# Design review: a nanobody against a bacterial galactosyldiacylglycerol synthase

This site on a bacterial galactosyldiacylglycerol synthase posed a problem of mixed chemistry. Leucines and aromatic rings lay among acidic and neutral polar side chains, so a binder had to cover nonpolar surface without stripping polar groups of water and leaving them unpaired. All structures and effects on binding described here were computed, and none was measured.

Target sequence, possibly one domain of the enzyme: MIKLKDKDTGLALDSITEEHLKFLVDQLEEESDEDQDYYLNQTTVDLFAAVDGADPALIDVLRKALNGREEMEIVWSRT

Starting nanobody (VHH) sequence: EVQLVESGGGVVQPGGSLRLSCVASRIDSSKYIMAWYRQTPGNQRDWLATINSRGTSIYADSVKGRFTVSRDNAKNTVYLQMNSLRPEDTALYYCRDETRGYWGQGTLVTVSS

Predicted complex (target, then binder):
């Protein structure tokens, strides 16, 4: 179980699966820094939705997290 | 210093075509999500197209069917092919590294008779 948090507000977001996290890592390819902070914007989420094999459940979590904002950062952790 | 350098802008007649290039230096852009935006004076930058490392791409409705984003990872370059250009496409065009938040300095496209 992967917990997500909105970095700016500190609010907990929906949890995601390990497979969801792997998808995010593969798409964002952040290799040099902590892989726990991800920058997202509306177009990035739209791109994820267009990737073959994307899980609609993950896309829904990310859209809800943006909550009409143009951009945000998420923080993930394992529990 | 990381630089994204756009080129290929210019003056073109309505109905014409241009291909913009975005060359990354001091970073390997081939692994990252890249995008094109444009801006007219006094307005926010408008998103146009986004492409991931594997070539999956999406487009704003206003340019779908006329613009094509592509990449040549061997050259560390992303392209925007613009066809059927209209006067309202006149703008400063930017590429962006969507993963890391870097912007280019822009290349001007003017569509006018």
């Amino acid at each position: 179980m992967i917990k997500l948090k909105d970095k700016d507000t500190g609010l907990a977001l929906d949890s995601i699966t390990e497979e969801h996290l792997k998808f995010l890592v593969d798409q964002l390819e952040e290799e040099s820094d902590e892989d726990q902070d991800y920058y997202l914007n509306q177009t990035t989420v739209d791109l994820f939705a267009a990737v073959d094999g994307a899980d609609p459940a993950l896309i829904d979590v990310l859209r809800k997290a943006l909550n009409g904002r143009e951009e945000m950062e998420i923080v993930w952790s394992r529990t | 210093e990381v630089q994204l350098v756009e080129s290929g802008g210019g003056v073109v007649q309505p109905g014409g075509s241009l291909r913009l290039s975005c060359v990354a230096s001091r970073i390997d852009s081939s692994k990252y999500i890249m995008a094109w935006y444009r801006q007219t004076p006094g307005n926010q930058r408008d998103w146009l197209a986004t492409i991931n490392s594997r070539g999956t791409s999406i487009y704003a409705d206003s340019v779908k069917g006329r613009f094509t984003v592509s990449r040549d990872n061997a050259k560390n370059t992303v392209y925007l092919q613009m066809n059927s250009l209209r006067p309202e496409d006149t703008a400063l065009y930017y590429c962006r590294d969507e993963t890391r938040g870097y912007w280019g300095q822009g290349t001007l496209v003017t569509v006018s008779s």

Residues are numbered sequentially along each chain, not by an antibody scheme. Every mutation was made in the nanobody, and each design was built on and compared with the running best, initially the starting sequence.

## 1. Ile33Tyr

Ile33 in CDR1 rested against target Leu47. With tyrosine there, predicted affinity decreased sharply, and the mutation was dropped. No reliable pose emerged, but a phenol ring was probably too large for the space beside the target helix.

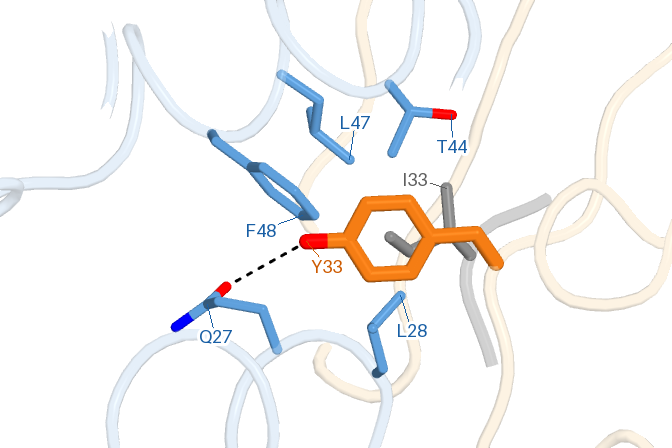
Ile33Tyr with target Gln27, Leu28, Thr44, Leu47 and Phe48, showing the old side chain in gray, the new one in orange and target residues in blue. The close-ups each come from a single predicted structure, whose polar contacts are dashed; the discussion ignores those that don't recur across predictions.

## 2. Thr56Leu/Arg96Ile

Thr56 in CDR2 touched target Ala50 and Val51, while Arg96 in CDR3 hydrogen-bonded to target Tyr39. The pair was predicted to be harmful, and neither mutation was kept. The complex could not be modelled with confidence. Isoleucine cannot make arginine's side-chain hydrogen bond, and leucine may have fitted poorly, but the two effects could not be separated.

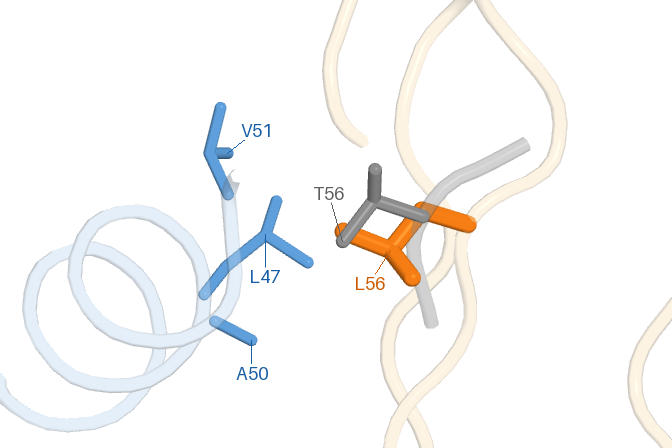
Thr56Leu beside target Leu47, Ala50 and Val51.

## 3. Gly101Pro

Gly101 in CDR3 had no lasting contact with the target. Proline left predicted affinity about the same, so the starting sequence remained the running best. The new ring lay against target Tyr39, a contact that apparently added little in this background.

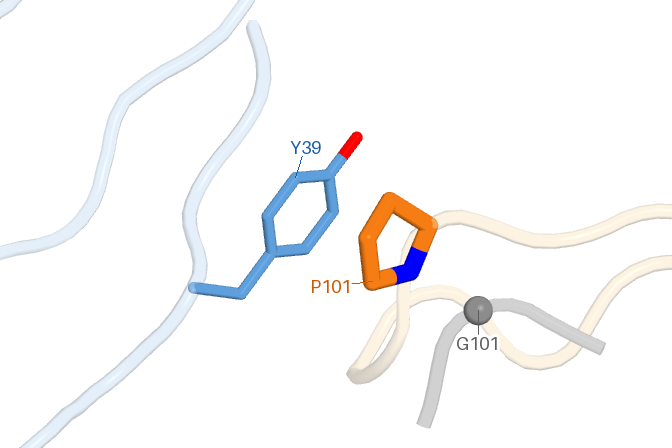
Gly101Pro with target Tyr39.

## 4. Thr50Leu

Thr50 in CDR2 sat against target Leu47. The modelled interface deteriorated with leucine, and threonine stayed. There was no dependable pose to inspect, although the longer side chain may have crowded the target helix.

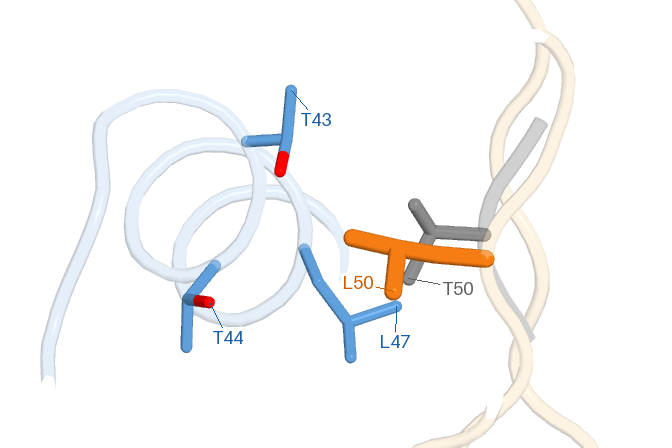
Thr50Leu near target Thr43, Thr44 and Leu47.

## 5. Thr56Ser

This mutation removed a methyl group from Thr56, which contacted target Ala50 and Val51. It was expected to reduce affinity greatly and was discarded. The nanobody's placement became uncertain. Because serine retains the hydroxyl, the loss suggested that threonine's methyl group or branched shape mattered.

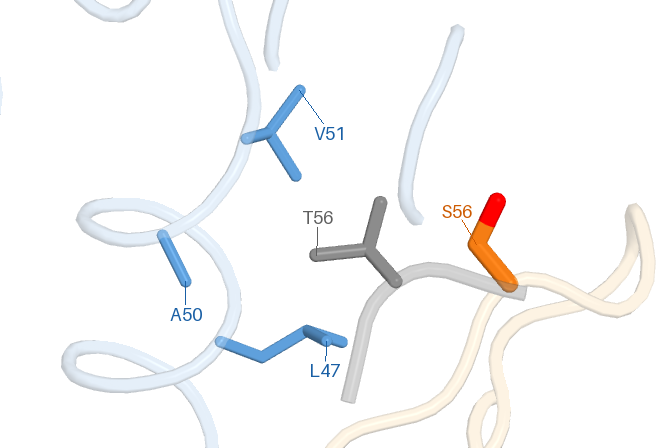
Thr56Ser alongside target Leu47, Ala50 and Val51.

## 6. Lys31Leu

Lys31 in CDR1 leaned on target Glu29 and formed a salt bridge with target Glu31. Predicted affinity increased with leucine, and this design became the running best. Leu31 made no persistent target contact, but its neighbour Tyr32 now reached target Leu28. An exposed salt bridge is often worth little because water competes for both charges, and giving this one up may have let CDR1 settle more favorably.

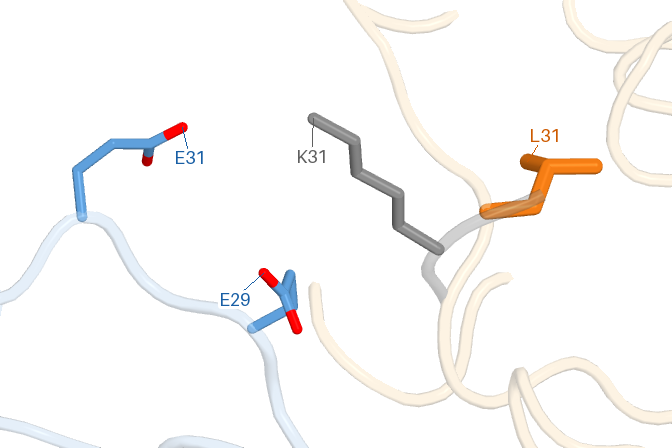
Lys31Leu with target Glu29 and Glu31.

## 7. Thr99Trp

Thr99 in CDR3 touched target Leu28. Tryptophan was predicted to be harmful and was not carried forward. It contacted target Leu28, Tyr38, Thr44, Phe48 and Trp76, and its backbone hydrogen-bonded to that of target Tyr39. These added contacts did not explain the loss, though accommodating the indole may have strained the loop.

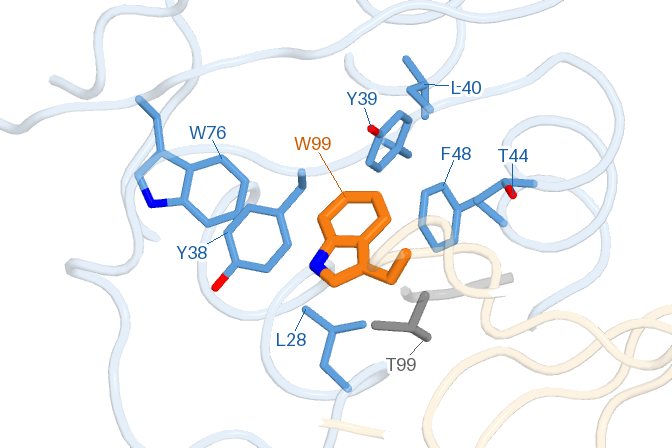
Thr99Trp among target Leu28, Tyr38, Tyr39, Thr44, Phe48 and Trp76.

## 8. Thr56Phe

An aromatic ring replaced the threonine lying against target Ala50 and Val51. Predicted affinity decreased, leaving the running best unchanged. Phe56 kept both contacts, but nanobody Ile33 lost its hold on target Leu47. The ring may have propped the surfaces apart at the expense of packing elsewhere.

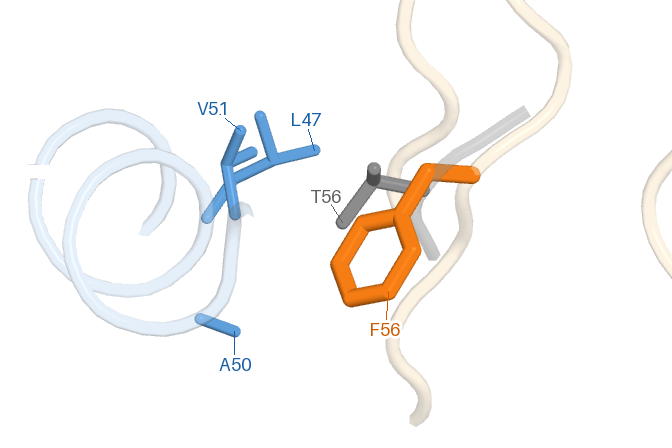
Thr56Phe next to target Leu47, Ala50 and Val51.

## 9. Thr56Gly

Glycine removed the side chain with which Thr56 met target Ala50 and Val51. The modelled interface deteriorated severely, and threonine was retained. No trustworthy pose was found. Lost packing was a likely cause, as with serine, and a more flexible CDR2 may have added to it.

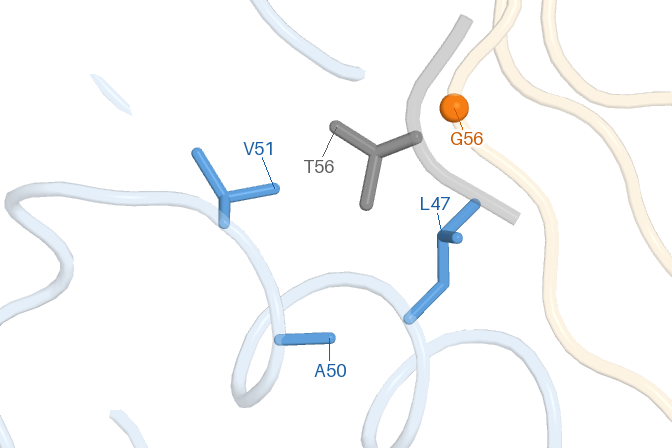
Thr56Gly with target Leu47, Ala50 and Val51.

## 10. Thr50Val

Valine put a methyl group in place of the hydroxyl of Thr50, which touched target Leu47. The swap was predicted to be harmless but brought no clear gain, and it was not adopted. Val50 contacted target Thr43 as well as Leu47, and nanobody Thr56 also reached that leucine. Taken with Thr50Leu, this suggested that a compact, β-branched shape mattered more here than polarity.

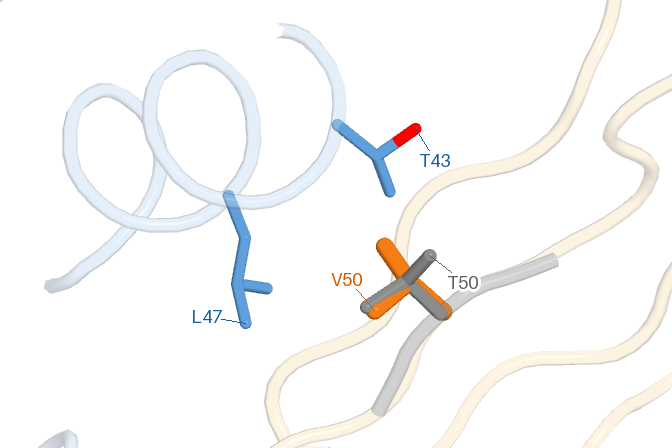
Thr50Val beside target Thr43 and Leu47.

## 11. Gly101Pro

Proline again replaced Gly101, which still lacked a stable target contact, this time with Leu31 present. The modelled interface improved, and the design carrying Lys31Leu/Gly101Pro became the running best. Pro101 rested on target Tyr39. Proline sits well against aromatic rings and restricts the backbone, either of which could have helped. The same contact had appeared in design 3, however, so contacts alone did not explain the different outcomes.

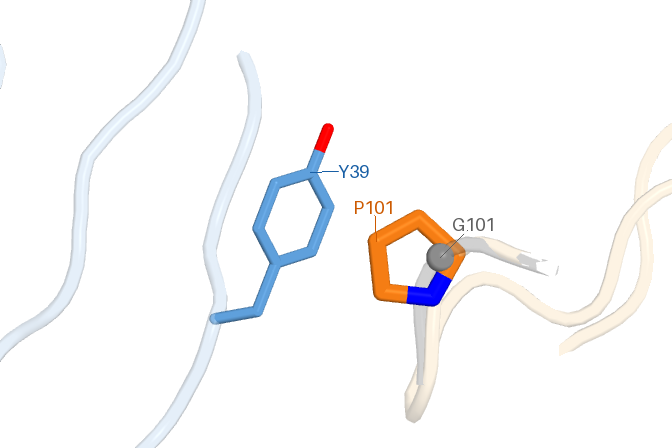
Gly101Pro next to target Tyr39.

## 12. Glu98Asp

In the running best, Glu98 in CDR3 hydrogen-bonded to target Asn41. Shortening it to aspartate left predicted affinity essentially unchanged, and glutamate stayed. Asp98 preserved the bond, while nanobody Arg96 gained a salt bridge with target Glu71. Either carboxylate seemed able to reach the asparagine, and the extra charge pair gave no evident net benefit.

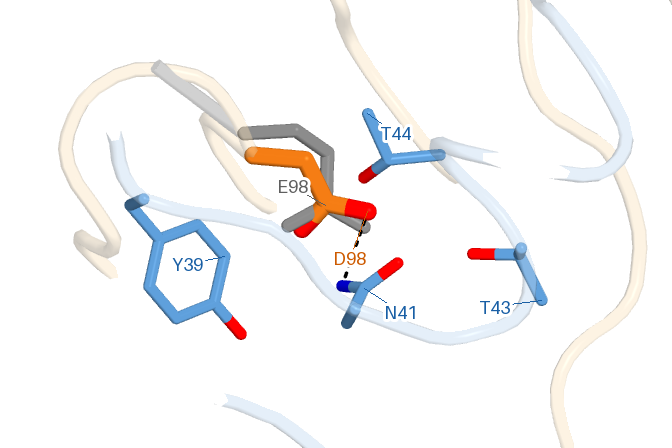
Glu98Asp near target Tyr39, Asn41, Thr43 and Thr44.

## 13. Ile51Arg/Ser57Ile

Ile51 and Ser57 in CDR2 only grazed target Leu47. Together the mutations were expected to reduce affinity, and both were dropped. Arg51 still just brushed that leucine, and Ile57 had no consistent target contact. Elsewhere, nanobody Thr56 reached target Leu47 and nanobody Glu98 hydrogen-bonded to target Thr43. The contacts offered no clear cause. Position 51 usually faces into a nanobody's fold, so a charge there may have unsettled CDR2, but neither mutation was tried alone.

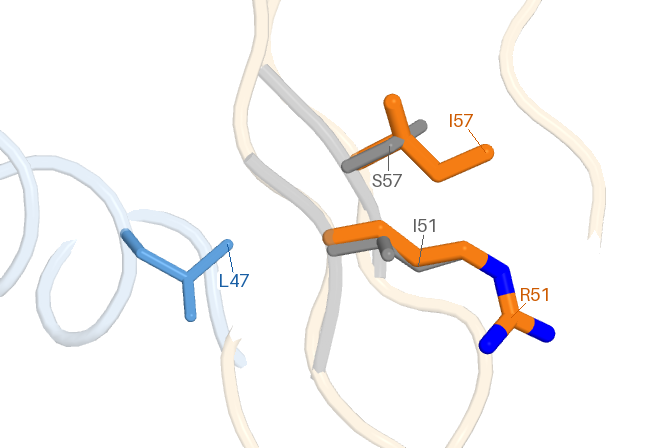
Ile51Arg/Ser57Ile with target Leu47.

## 14. Thr99Tyr/Pro101Leu

In CDR3, Thr99 contacted target Leu28 and Pro101 contacted target Tyr39. Predicted affinity decreased when both were replaced, so the running best stood. Tyr99 still met target Leu28 and also touched and hydrogen-bonded to target Glu30, while Leu101 remained against target Tyr39. Excess bulk at 99 would be consistent with the tryptophan result, but losing proline's rigidity could equally have been responsible.

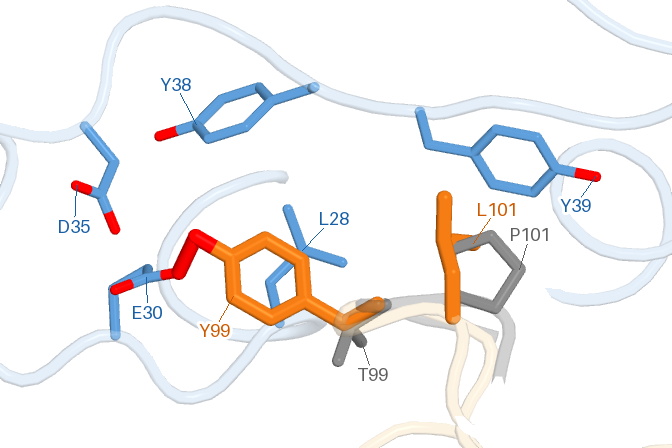
Thr99Tyr/Pro101Leu among target Leu28, Glu30, Asp35, Tyr38 and Tyr39.

## 15. Ile58Tyr

Ile58 in CDR2 lay across target Asp46 and Leu47. Tyrosine was predicted to be very harmful and was rejected. The variant could not be placed reliably on the target. As at position 33, a long, rigid ring probably did not fit where isoleucine had met the helix.

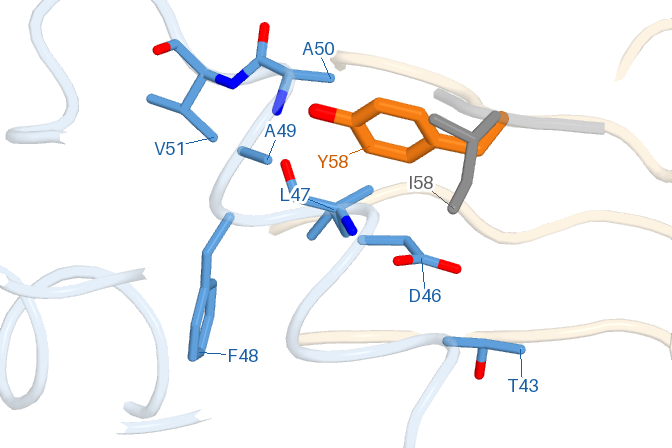
Ile58Tyr, with the variant laid onto the earlier design's pose, near target Thr43, Asp46, Leu47 and Ala50.

## 16. Tyr32Lys/Thr99Val

Tyr32 in CDR1 touched target Leu28 and Glu29, and Thr99 in CDR3 touched the same leucine. The pair was expected to enhance affinity and joined the running best. Lys32 kept the tyrosine's contacts and added a hydrogen bond to the backbone of target Asp26. Val99 stayed on target Leu28, and nanobody Thr56 gained contact with target Leu47. Lysine plausibly suited this acidic stretch, while valine offered a leucine partner the shape of threonine without its hydroxyl. Neither mutation could be credited separately.

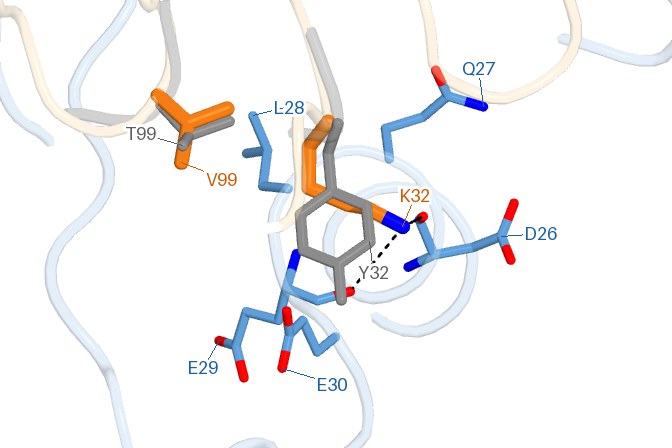
Tyr32Lys/Thr99Val with target Asp26, Gln27, Leu28, Glu29 and Glu30.

## The resulting nanobody

Design 16 was the overall best, carrying Lys31Leu/Tyr32Lys/Thr99Val/Gly101Pro. Its predicted affinity was far higher than that of the starting nanobody, and its interface was modelled with confidence.

Final sequence: EVQLVESGGGVVQPGGSLRLSCVASRIDSSLKIMAWYRQTPGNQRDWLATINSRGTSIYADSVKGRFTVSRDNAKNTVYLQMNSLRPEDTALYYCRDEVRPYWGQGTLVTVSS

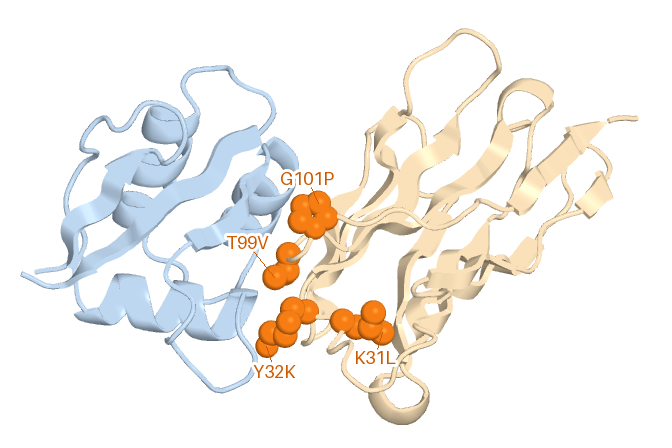
The whole final complex, with the target in pale blue, the nanobody in pale orange and the side chains that differ from the start as orange spheres.

## What this target wants from a binder

The predictions favored compact, β-branched side chains around target Leu47, where nanobody Ile33, Thr50, Thr56 and Ile58 carried the central packing. Position 50 accepted valine but not leucine. At 56, threonine fared better than both smaller and larger replacements.

Around that center, the favored design had valine at 99 against target Leu28 and lysine at 32 beside target Asp26 and Glu29, a combination assessed only as a pair. Leucine was preferred to lysine at 31, and proline at 101, against target Tyr39, was predicted to help only once that leucine was present. Either acidic residue at 98 served as a partner for target Asn41. The final model also kept hydrogen bonds from nanobody Asn52 to target Gln27 and from nanobody Arg96 to target Tyr39, along with framework Trp47 against target Thr43, though none of these was tested in isolation.

The predictions argued against the aromatic replacements tried at 33, 56, 58 and 99, against trimming Thr56, and against the Ile51Arg/Ser57Ile pair. Extra contacts and salt bridges were unreliable guides to predicted affinity. The modelled gains came from leaving the close fit around target Leu47 intact and adjusting the CDR1 and CDR3 residues beside it.